Nanobody mutations against ribonuclease VapC

The target is ribonuclease VapC: MNFLLDTNVLSEAQRPTPSARALAWLDAIDEDRVFLSVASIAELRRGVALLDEGRRRSALAAWLANDLPARFGGRILPIDQAVAERWGDLMAESRKTGTALSAMDGFFAATALARELTLVTRNVKDFAPFGVALLNPWED

The starting binder is a nanobody, numbered sequentially along its chain: QVQLVETGGGLVQPGGSLRLSCTASGFIFLLQNVTWYRQAPGKQRELVAVINPLGDETNYTDSVRGRFTISRDNTKNMVYLQMNSLKPEDTAVYYCNVKTRDSWGQGTQVTVSS

In silico complex, binder last:
């Protein structure tokens, strides 16, 4: 079973009081089974740009630019044509059924579907209508 | 299989220095707080130093503050403990771990003696 992390899972360990349950899940999972989306890179880079200059900003920038690519490499998935087409289908489904799905959440859902990954997220209810395999490491 | 392996211990004279290494495999190391612990003979294991995932926040037990420095290289899945101005009371087996784990490596022995 291979996993796609949403950005909040990726950020959880950096919170002042992270969830022990979510951290235990992250500790137990083989790194080679975990994938990221370039959508998370975009969100994290925006987070860097919003921080004031200082130690925290510099550390996050270096972690994003150096550490994350060094460990994940080809497991940072692009929004390629297959994902983009799946995204278009999901956005249309969202509109036609009136079930909310943000553009960014759509890219996570589309990537998970196109690449047959289990999406790891706290927001299971946001994705459940769209047929995505889901796991919430904050809950049983 | 998640593993943390400690190296770099040895025998050193008081006032000397050692650098310990903790090498991680099998889990998402760059997302975890990492803690160095030590256990002297007949004593409980105690926290020595902790470092957050980004490496920008560290904390130390009082007896080592100013003498020991924890650091990490996420690209290599490594955490280090630079130990300067070593004292006989620093003699212990040193372990690294993540807070969510209940299993321990073999550790690395540090002995500070004349």
């Amino acid at each position: 079973m291979n996993f796609l992390l949403d950005t909040n899972v990726l950020s959880e360990a950096q919170r002042p009081t992270p969830s022990a349950r979510a951290l235990a899940w992250l500790d137990a999972i083989d790194e080679d089974r975990v994938f990221l989306s370039v959508a998370s890179i975009a969100e994290l880079r925006r987070g860097v740009a919003l921080l004031d200059e200082g130690r925290r900003r510099s550390a996050l920038a270096a972690w994003l630019a150096n550490d994350l690519p060094a460990r994940f490499g080809g497991r940072i998935l692009p929004i390629d044509q297959a994902v983009a087409e799946r995204w278009g289908d999901l956005m249309a489904e969202s509109r036609k059924t009136g079930t909310a799905l943000s553009a960014m959440d759509g890219f996570f859902a589309a990537t998970a579907l196109a690449r047959e990954l289990t999406l790891v997220t706290r927001n299971v209810k946001d994705f459940a209508p769209f047929g995505v395999a889901l796991l919430n490491p904050w809950e049983d | 299989q998640v593993q943390l392996v400690e190296t770099g211990g040895g025998l050193v004279q008081p006032g000397g220095s050692l650098r310990l290494s903790c090498t991680a495999s099998g889990f998402i190391f760059l997302l975890q707080n990492v803690t160095w612990y030590r256990q002297a003979p007949g004593k409980q294991r105690e926290l020595v130093a902790v470092i957050n995932p980004l490496g920008d926040e560290t904390n130390y037990t009082d007896s080592v503050r100013g003498r020991f420095t924890i650091s990490r290289d996420n690209t290599k899945n490594m955490v280090y403990l630079q130990m300067n101005s070593l004292k006989p009371e620093d003699t212990a087996v040193y372990y690294c771990n993540v807070k969510t784990r209940d299993s321990w490596g073999q550790g690395t022995q540090v002995t500070v003696s004349s």

All structures here are modeled, and every effect on binding is a prediction drawn from them rather than a measurement.

Round 1. What does L54T do in the binder's CDR2? Result: The predicted effect is neutral, so the starting design remains the running best. Leucine packs against target Q14, R56, A59, L60 and W63. The smaller threonine keeps only the last three, which suggests that the contacts with Q14 and R56 add little.

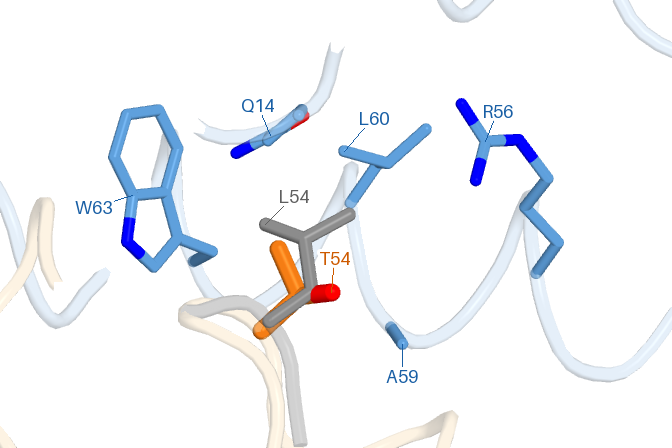
L54T beside target Q14, R56, A59, L60 and W63, with the old side chain gray, the new one orange and target residues blue. The close-ups each come from a single predicted structure, whose polar contacts are dashed; the text counts only contacts that most of the models share.

Round 2. How does D56I, also in CDR2, fare? Result: It performs about as well as the running best in silico and is not kept. Isoleucine gives up aspartate's salt bridge to target R56, but retains the backbone hydrogen bond to R55 and lies against R55, R56 and A59. The charge pair appears dispensable.

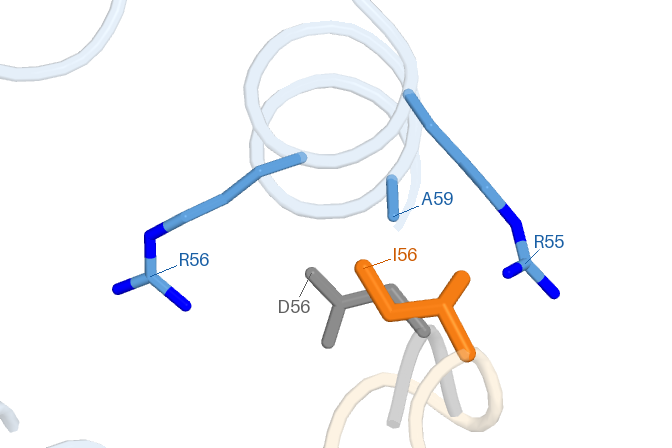
D56I with target R55, R56 and A59.

Round 3. What happens with G26L in CDR1? Result: The binder is predicted to bind far more weakly, and glycine stays. Glycine grazes target I29, D30 and E31, while leucine only brushes E31 and R71. Neighboring binder residues F27 and I28 also rearrange their contacts. The loop may need glycine's small size or backbone freedom.

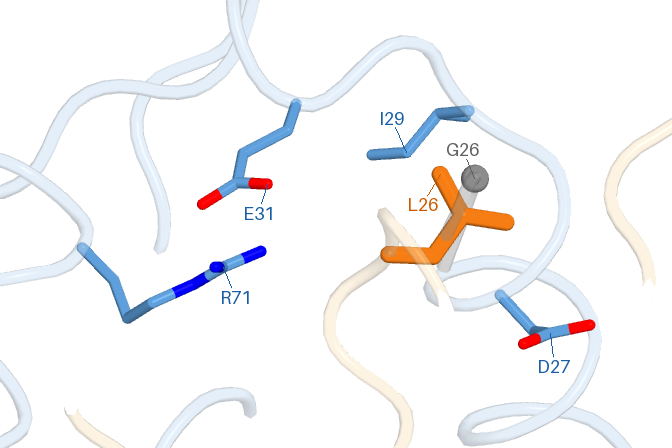
G26L with target D27, I29, E31 and R71, the old binder overlaid on the new pose.

Round 4. And G26W at the same position? Result: It underperforms in silico and is dropped. Tryptophan does pack against target E31, but binder I28 loses E31 and V34 as binder F27 moves onto them from target D27. Both substitutions at position 26 are consistent with a preference for glycine.

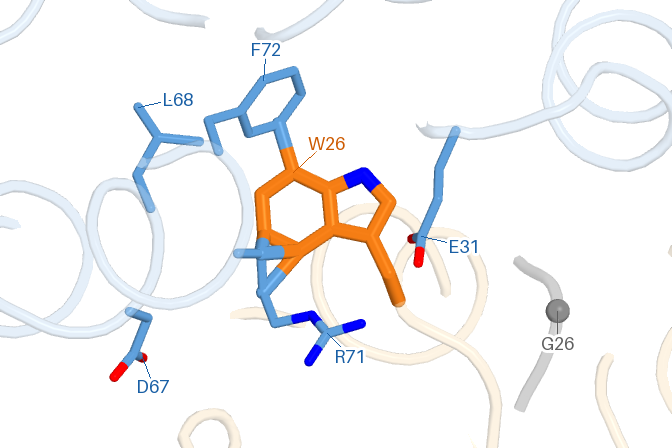
G26W with target E31, D67, L68, R71 and F72, the old binder overlaid on the new pose.

Round 5. What is the effect of T100I in CDR3? Result: Predicted binding is about the same, so threonine is retained. Both side chains touch target L23 and A24. Isoleucine replaces the hydrogen bond to target D27 with packing, and binder Q32 gains a hydrogen bond to the backbone of target L23. These changes may roughly cancel.

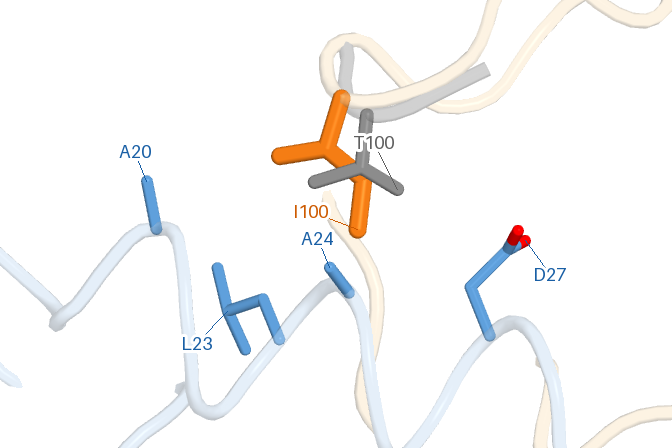
T100I with target A20, L23, A24 and D27.

Round 6. How does L54I compare with the running best? Result: The two are about level in silico, and leucine stays. Isoleucine loses target Q14 but still meets R56, A59, L60 and W63. This largely hydrophobic patch seems to accept either branching pattern.

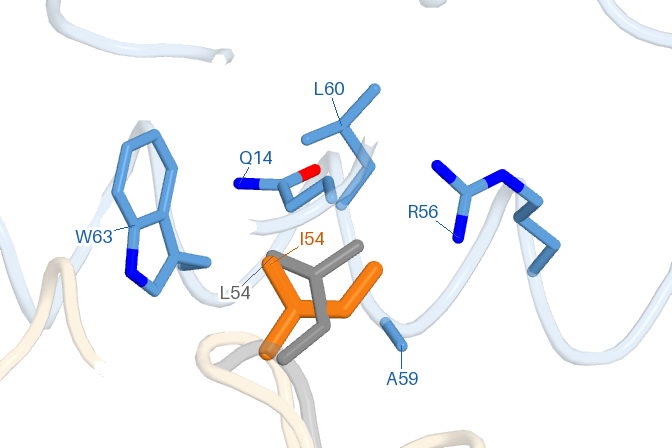
L54I with target Q14, R56, A59, L60 and W63.

Round 7. What follows from P53F in CDR2? Result: The mutation is predicted to stabilize the complex and becomes part of the running best. Proline touches target A13 and Q14, whereas phenylalanine touches Q14 and W63, plausibly adding favorable aromatic packing. The pose also shifts: binder F27 leaves target D27 for L26, I29 and a backbone hydrogen bond to E31, and binder I28 loses E31 and V34. The gain may therefore extend beyond the new ring.

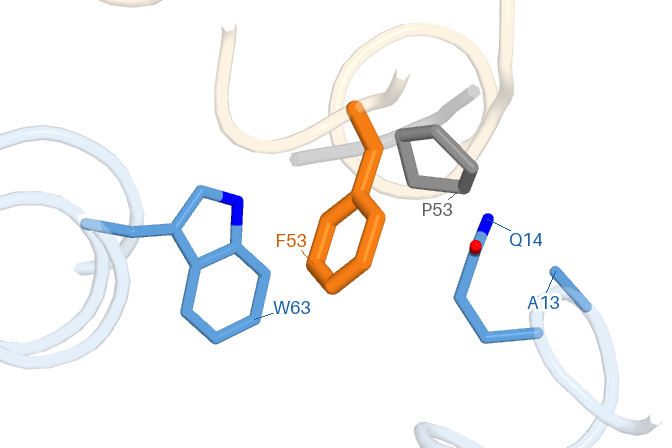
P53F with target A13, Q14 and W63.

Round 8. With F53 in place, what does L54F do? Result: The predicted effect is strongly negative, and the mutation is discarded. Phenylalanine keeps leucine's contacts with target A59, L60 and W63 and adds R56. Elsewhere, however, binder L31 loses its backbone hydrogen bond to target Q14, and binder D56 and K99 lose target R55 and P18, respectively. A rigid ring here may disturb how the surrounding loops sit.

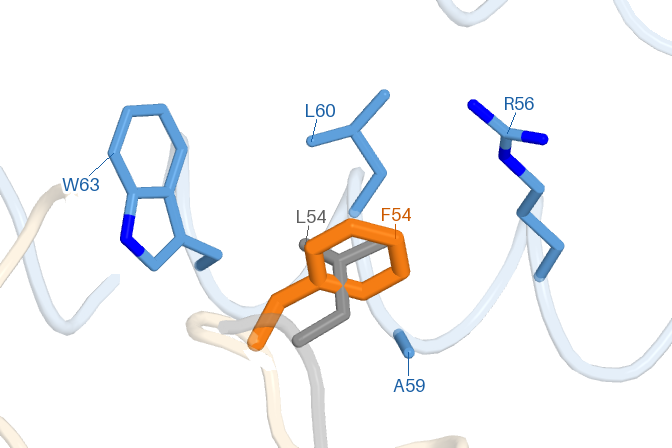
L54F with target R56, A59, L60 and W63.

Round 9. How does the binder respond to F53I? Result: It is predicted to bind more weakly, so F53 stays. Isoleucine touches target A13 and Q14, as proline did, and misses W63. The pose shifts again, largely undoing the CDR1 changes of round 7. This supports the idea that position 53 benefits from a ring that reaches W63, and that hydrophobicity alone is not enough.

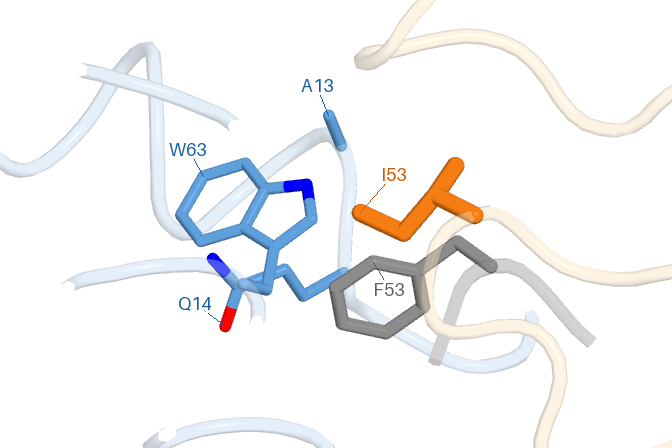
F53I with target A13, Q14 and W63.

Round 10. What about L54M? Result: Predicted stability is essentially unchanged, as is the running best. Methionine preserves the packing on target A59, L60 and W63 and also reaches R56. Its flexible chain presumably adapts to the patch, though it brings no evident advantage over leucine.

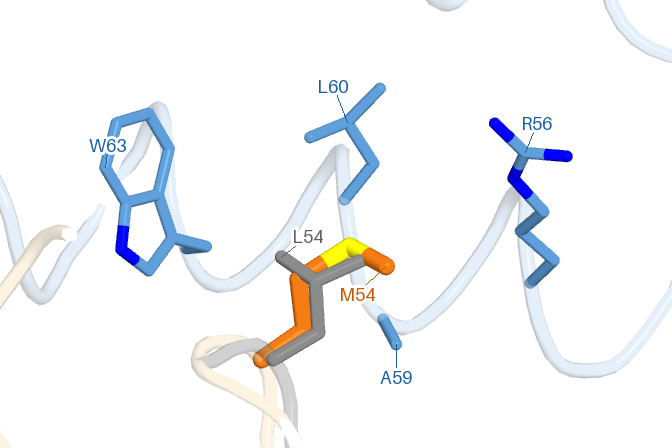
L54M with target R56, A59, L60 and W63.

Round 11. What do L30Y+T100S, in CDR1 and CDR3, do together? Result: The pair is predicted to destabilize the complex severely and is not kept. Binder L30 packs against target W63, D67, L68 and R71 and makes a backbone hydrogen bond to W63. Tyrosine retains only R71, while serine at 100 keeps threonine's contacts with target L23 and D27. Position 30 is the likelier cause, although neither mutation is tested alone.

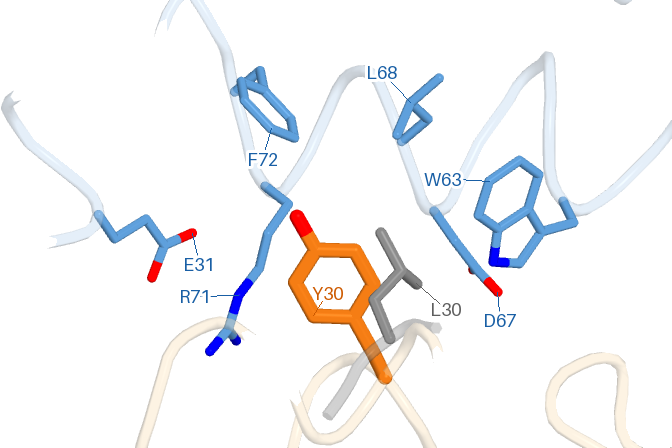
L30Y with target E31, W63, D67, L68, R71 and F72.

Round 12. How does I28G+L30F fare in CDR1? Result: It underperforms by a wide margin in silico, and both mutations are dropped. Glycine trades isoleucine's packing on target L26 and D27 for a hydrogen bond between its backbone and that of L26. Phenylalanine keeps leucine's packing partners but loses the backbone hydrogen bond to target W63. The missing side chain, the bulkier ring or both could be responsible.

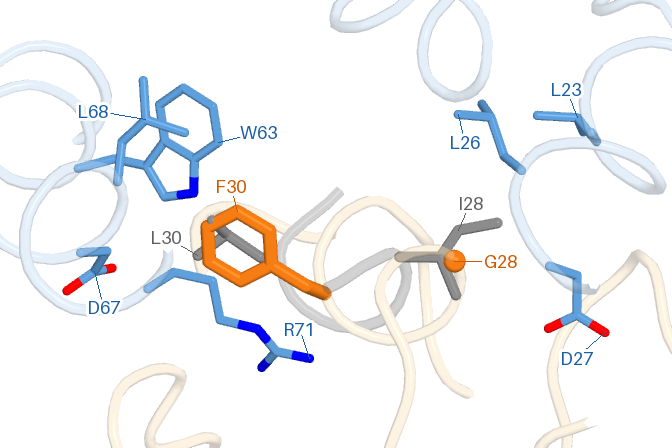
I28G+L30F with target L23, L26, D27, W63, D67, L68 and R71.

Round 13. What does L30K do on its own? Result: Binding is predicted to be much weaker, so leucine remains. The model cannot place this binder with confidence, which leaves no reliable new contacts to interpret. Leucine's site beside target W63 and L68 probably suits a charged side chain poorly, even with the acidic D67 nearby.

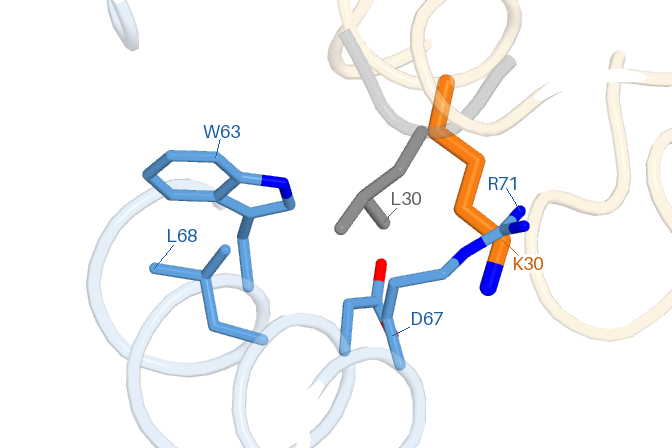
L30K with target W63, D67, L68 and R71.

Round 14. What comes of F27L+L54I, in CDR1 and CDR2? Result: The predicted effect is neutral, and neither is carried forward. Binder F27 packs against target L5, L26, I29, E31, V34 and F72, but leucine keeps only F72. Isoleucine at 54 adds target R56, and binder F53 gains target L60. The contacts do not readily explain why so much lost packing costs so little.

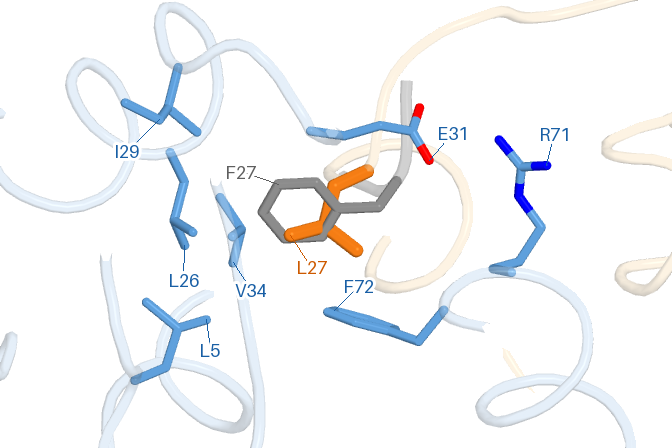
F27L with target L5, L26, I29, E31, V34, R71 and F72.

Round 15. And F27Y alone? Result: This variant underperforms the running best in silico and is set aside. Tyrosine gains a hydrogen bond to the backbone of target L26 and touches R71, but loses L5, I29 and the backbone hydrogen bond to E31. Since the pair containing leucine tolerates greater losses, the trouble may lie in accommodating the polar hydroxyl.

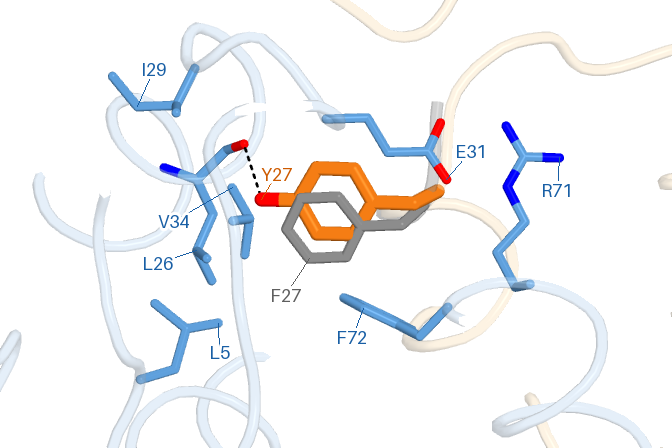
F27Y with target L5, L26, I29, E31, V34, R71 and F72.

Round 16. What is the effect of Q32R in CDR1? Result: The binder is predicted to bind more tightly and becomes the running best. Glutamine barely reaches target A13 and Q14, whereas arginine lies against L23 and forms a salt bridge with D27. Its length and positive charge likely suit this pairing of a hydrophobic and an acidic residue. The loop also rearranges, returning binder F27 to target D27 and binder I28 to target E31 and V34.

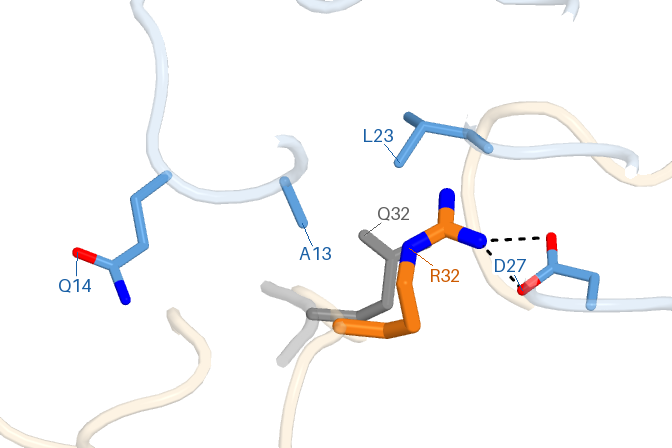
Q32R with target A13, Q14, L23 and D27.

Round 17. How does I28L+F29L change things in CDR1? Result: The predicted effect is positive, and both mutations join the running best. Leucine at 28 meets the same target residues as isoleucine, E31, V34 and F72, and position 29 has no stable target contact before or after. Nearby, binder G26 gains a hydrogen bond between its backbone and that of target E31, while binder V2 and R32 gain target D30 and A13, respectively. The loop may settle better, but neither mutation can be credited separately.

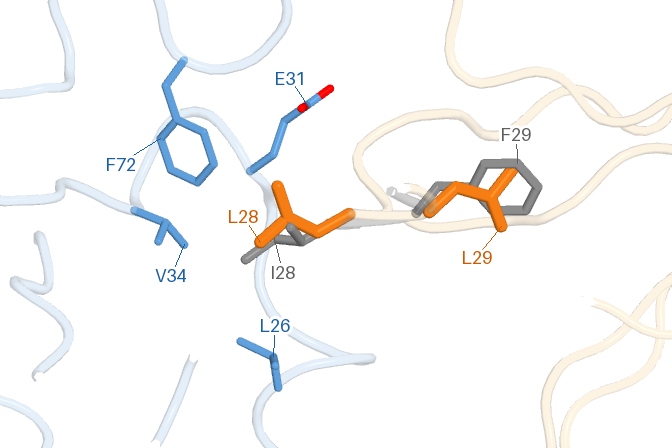
I28L+F29L with target L26, E31, V34 and F72.

Round 18. What does N52S+L54F do in CDR2? Result: It is predicted to destabilize the complex greatly and is not adopted. Serine loses asparagine's faint contact with target R56. Phenylalanine adds target Q14 to leucine's contacts, yet binder L31 and N33 both lose their hydrogen bonds to Q14. The resemblance to round 8 points toward L54F, though N52S may contribute.

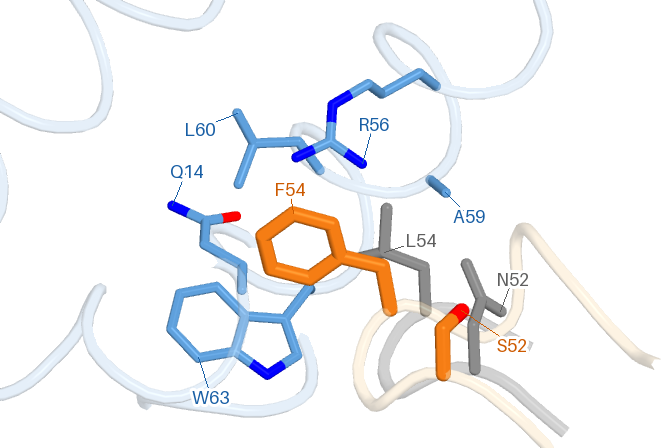
N52S+L54F with target Q14, R56, A59, L60 and W63.

The best design overall comes from round 17 and carries I28L+F29L+Q32R+P53F. It far outperforms the starting design in silico, and its interface is predicted with confidence.

Its sequence is: QVQLVETGGGLVQPGGSLRLSCTASGFLLLLRNVTWYRQAPGKQRELVAVINFLGDETNYTDSVRGRFTISRDNTKNMVYLQMNSLKPEDTAVYYCNVKTRDSWGQGTQVTVSS

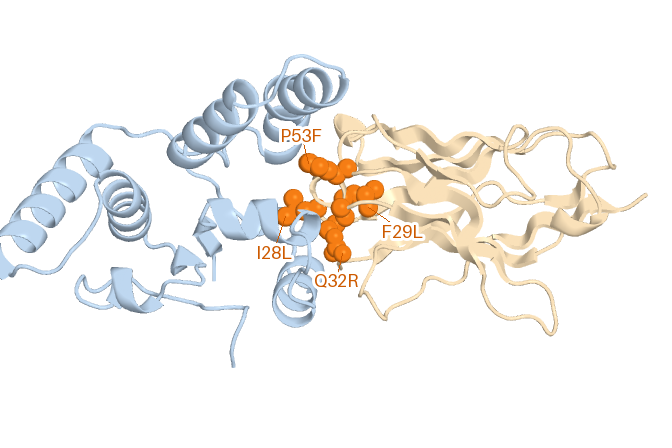
The final complex, with the target pale blue, the binder pale orange and side chains that differ from the start as orange spheres.

What does this target want from a binder? The predictions favor hydrophobic packing around target W63, supplied by binder L30, L31, F53 and L54. Position 30 does best as leucine among the variants tried, and position 53 as phenylalanine. Position 54 accepts leucine, isoleucine, methionine or threonine.

Around that center, the predictions favor arginine at binder position 32 to pair with target D27, and glycine at 26 beside target E31. Leucine at 28, which packs on target E31, V34 and F72, is favored together with leucine at 29. The final model also has hydrogen bonds from binder L31 and N33 to target Q14, and from framework N74 and T75 to target D67 and R71, respectively, though these binder positions are untested. Positions 56 and 100 tolerate isoleucine in the starting design.

The predictions argue against bulky side chains at binder position 26, tyrosine at 27, lysine at 30 and phenylalanine at 54. Aromatic residues at 30 and glycine at 28 also look unfavorable, although they appear only in paired mutations.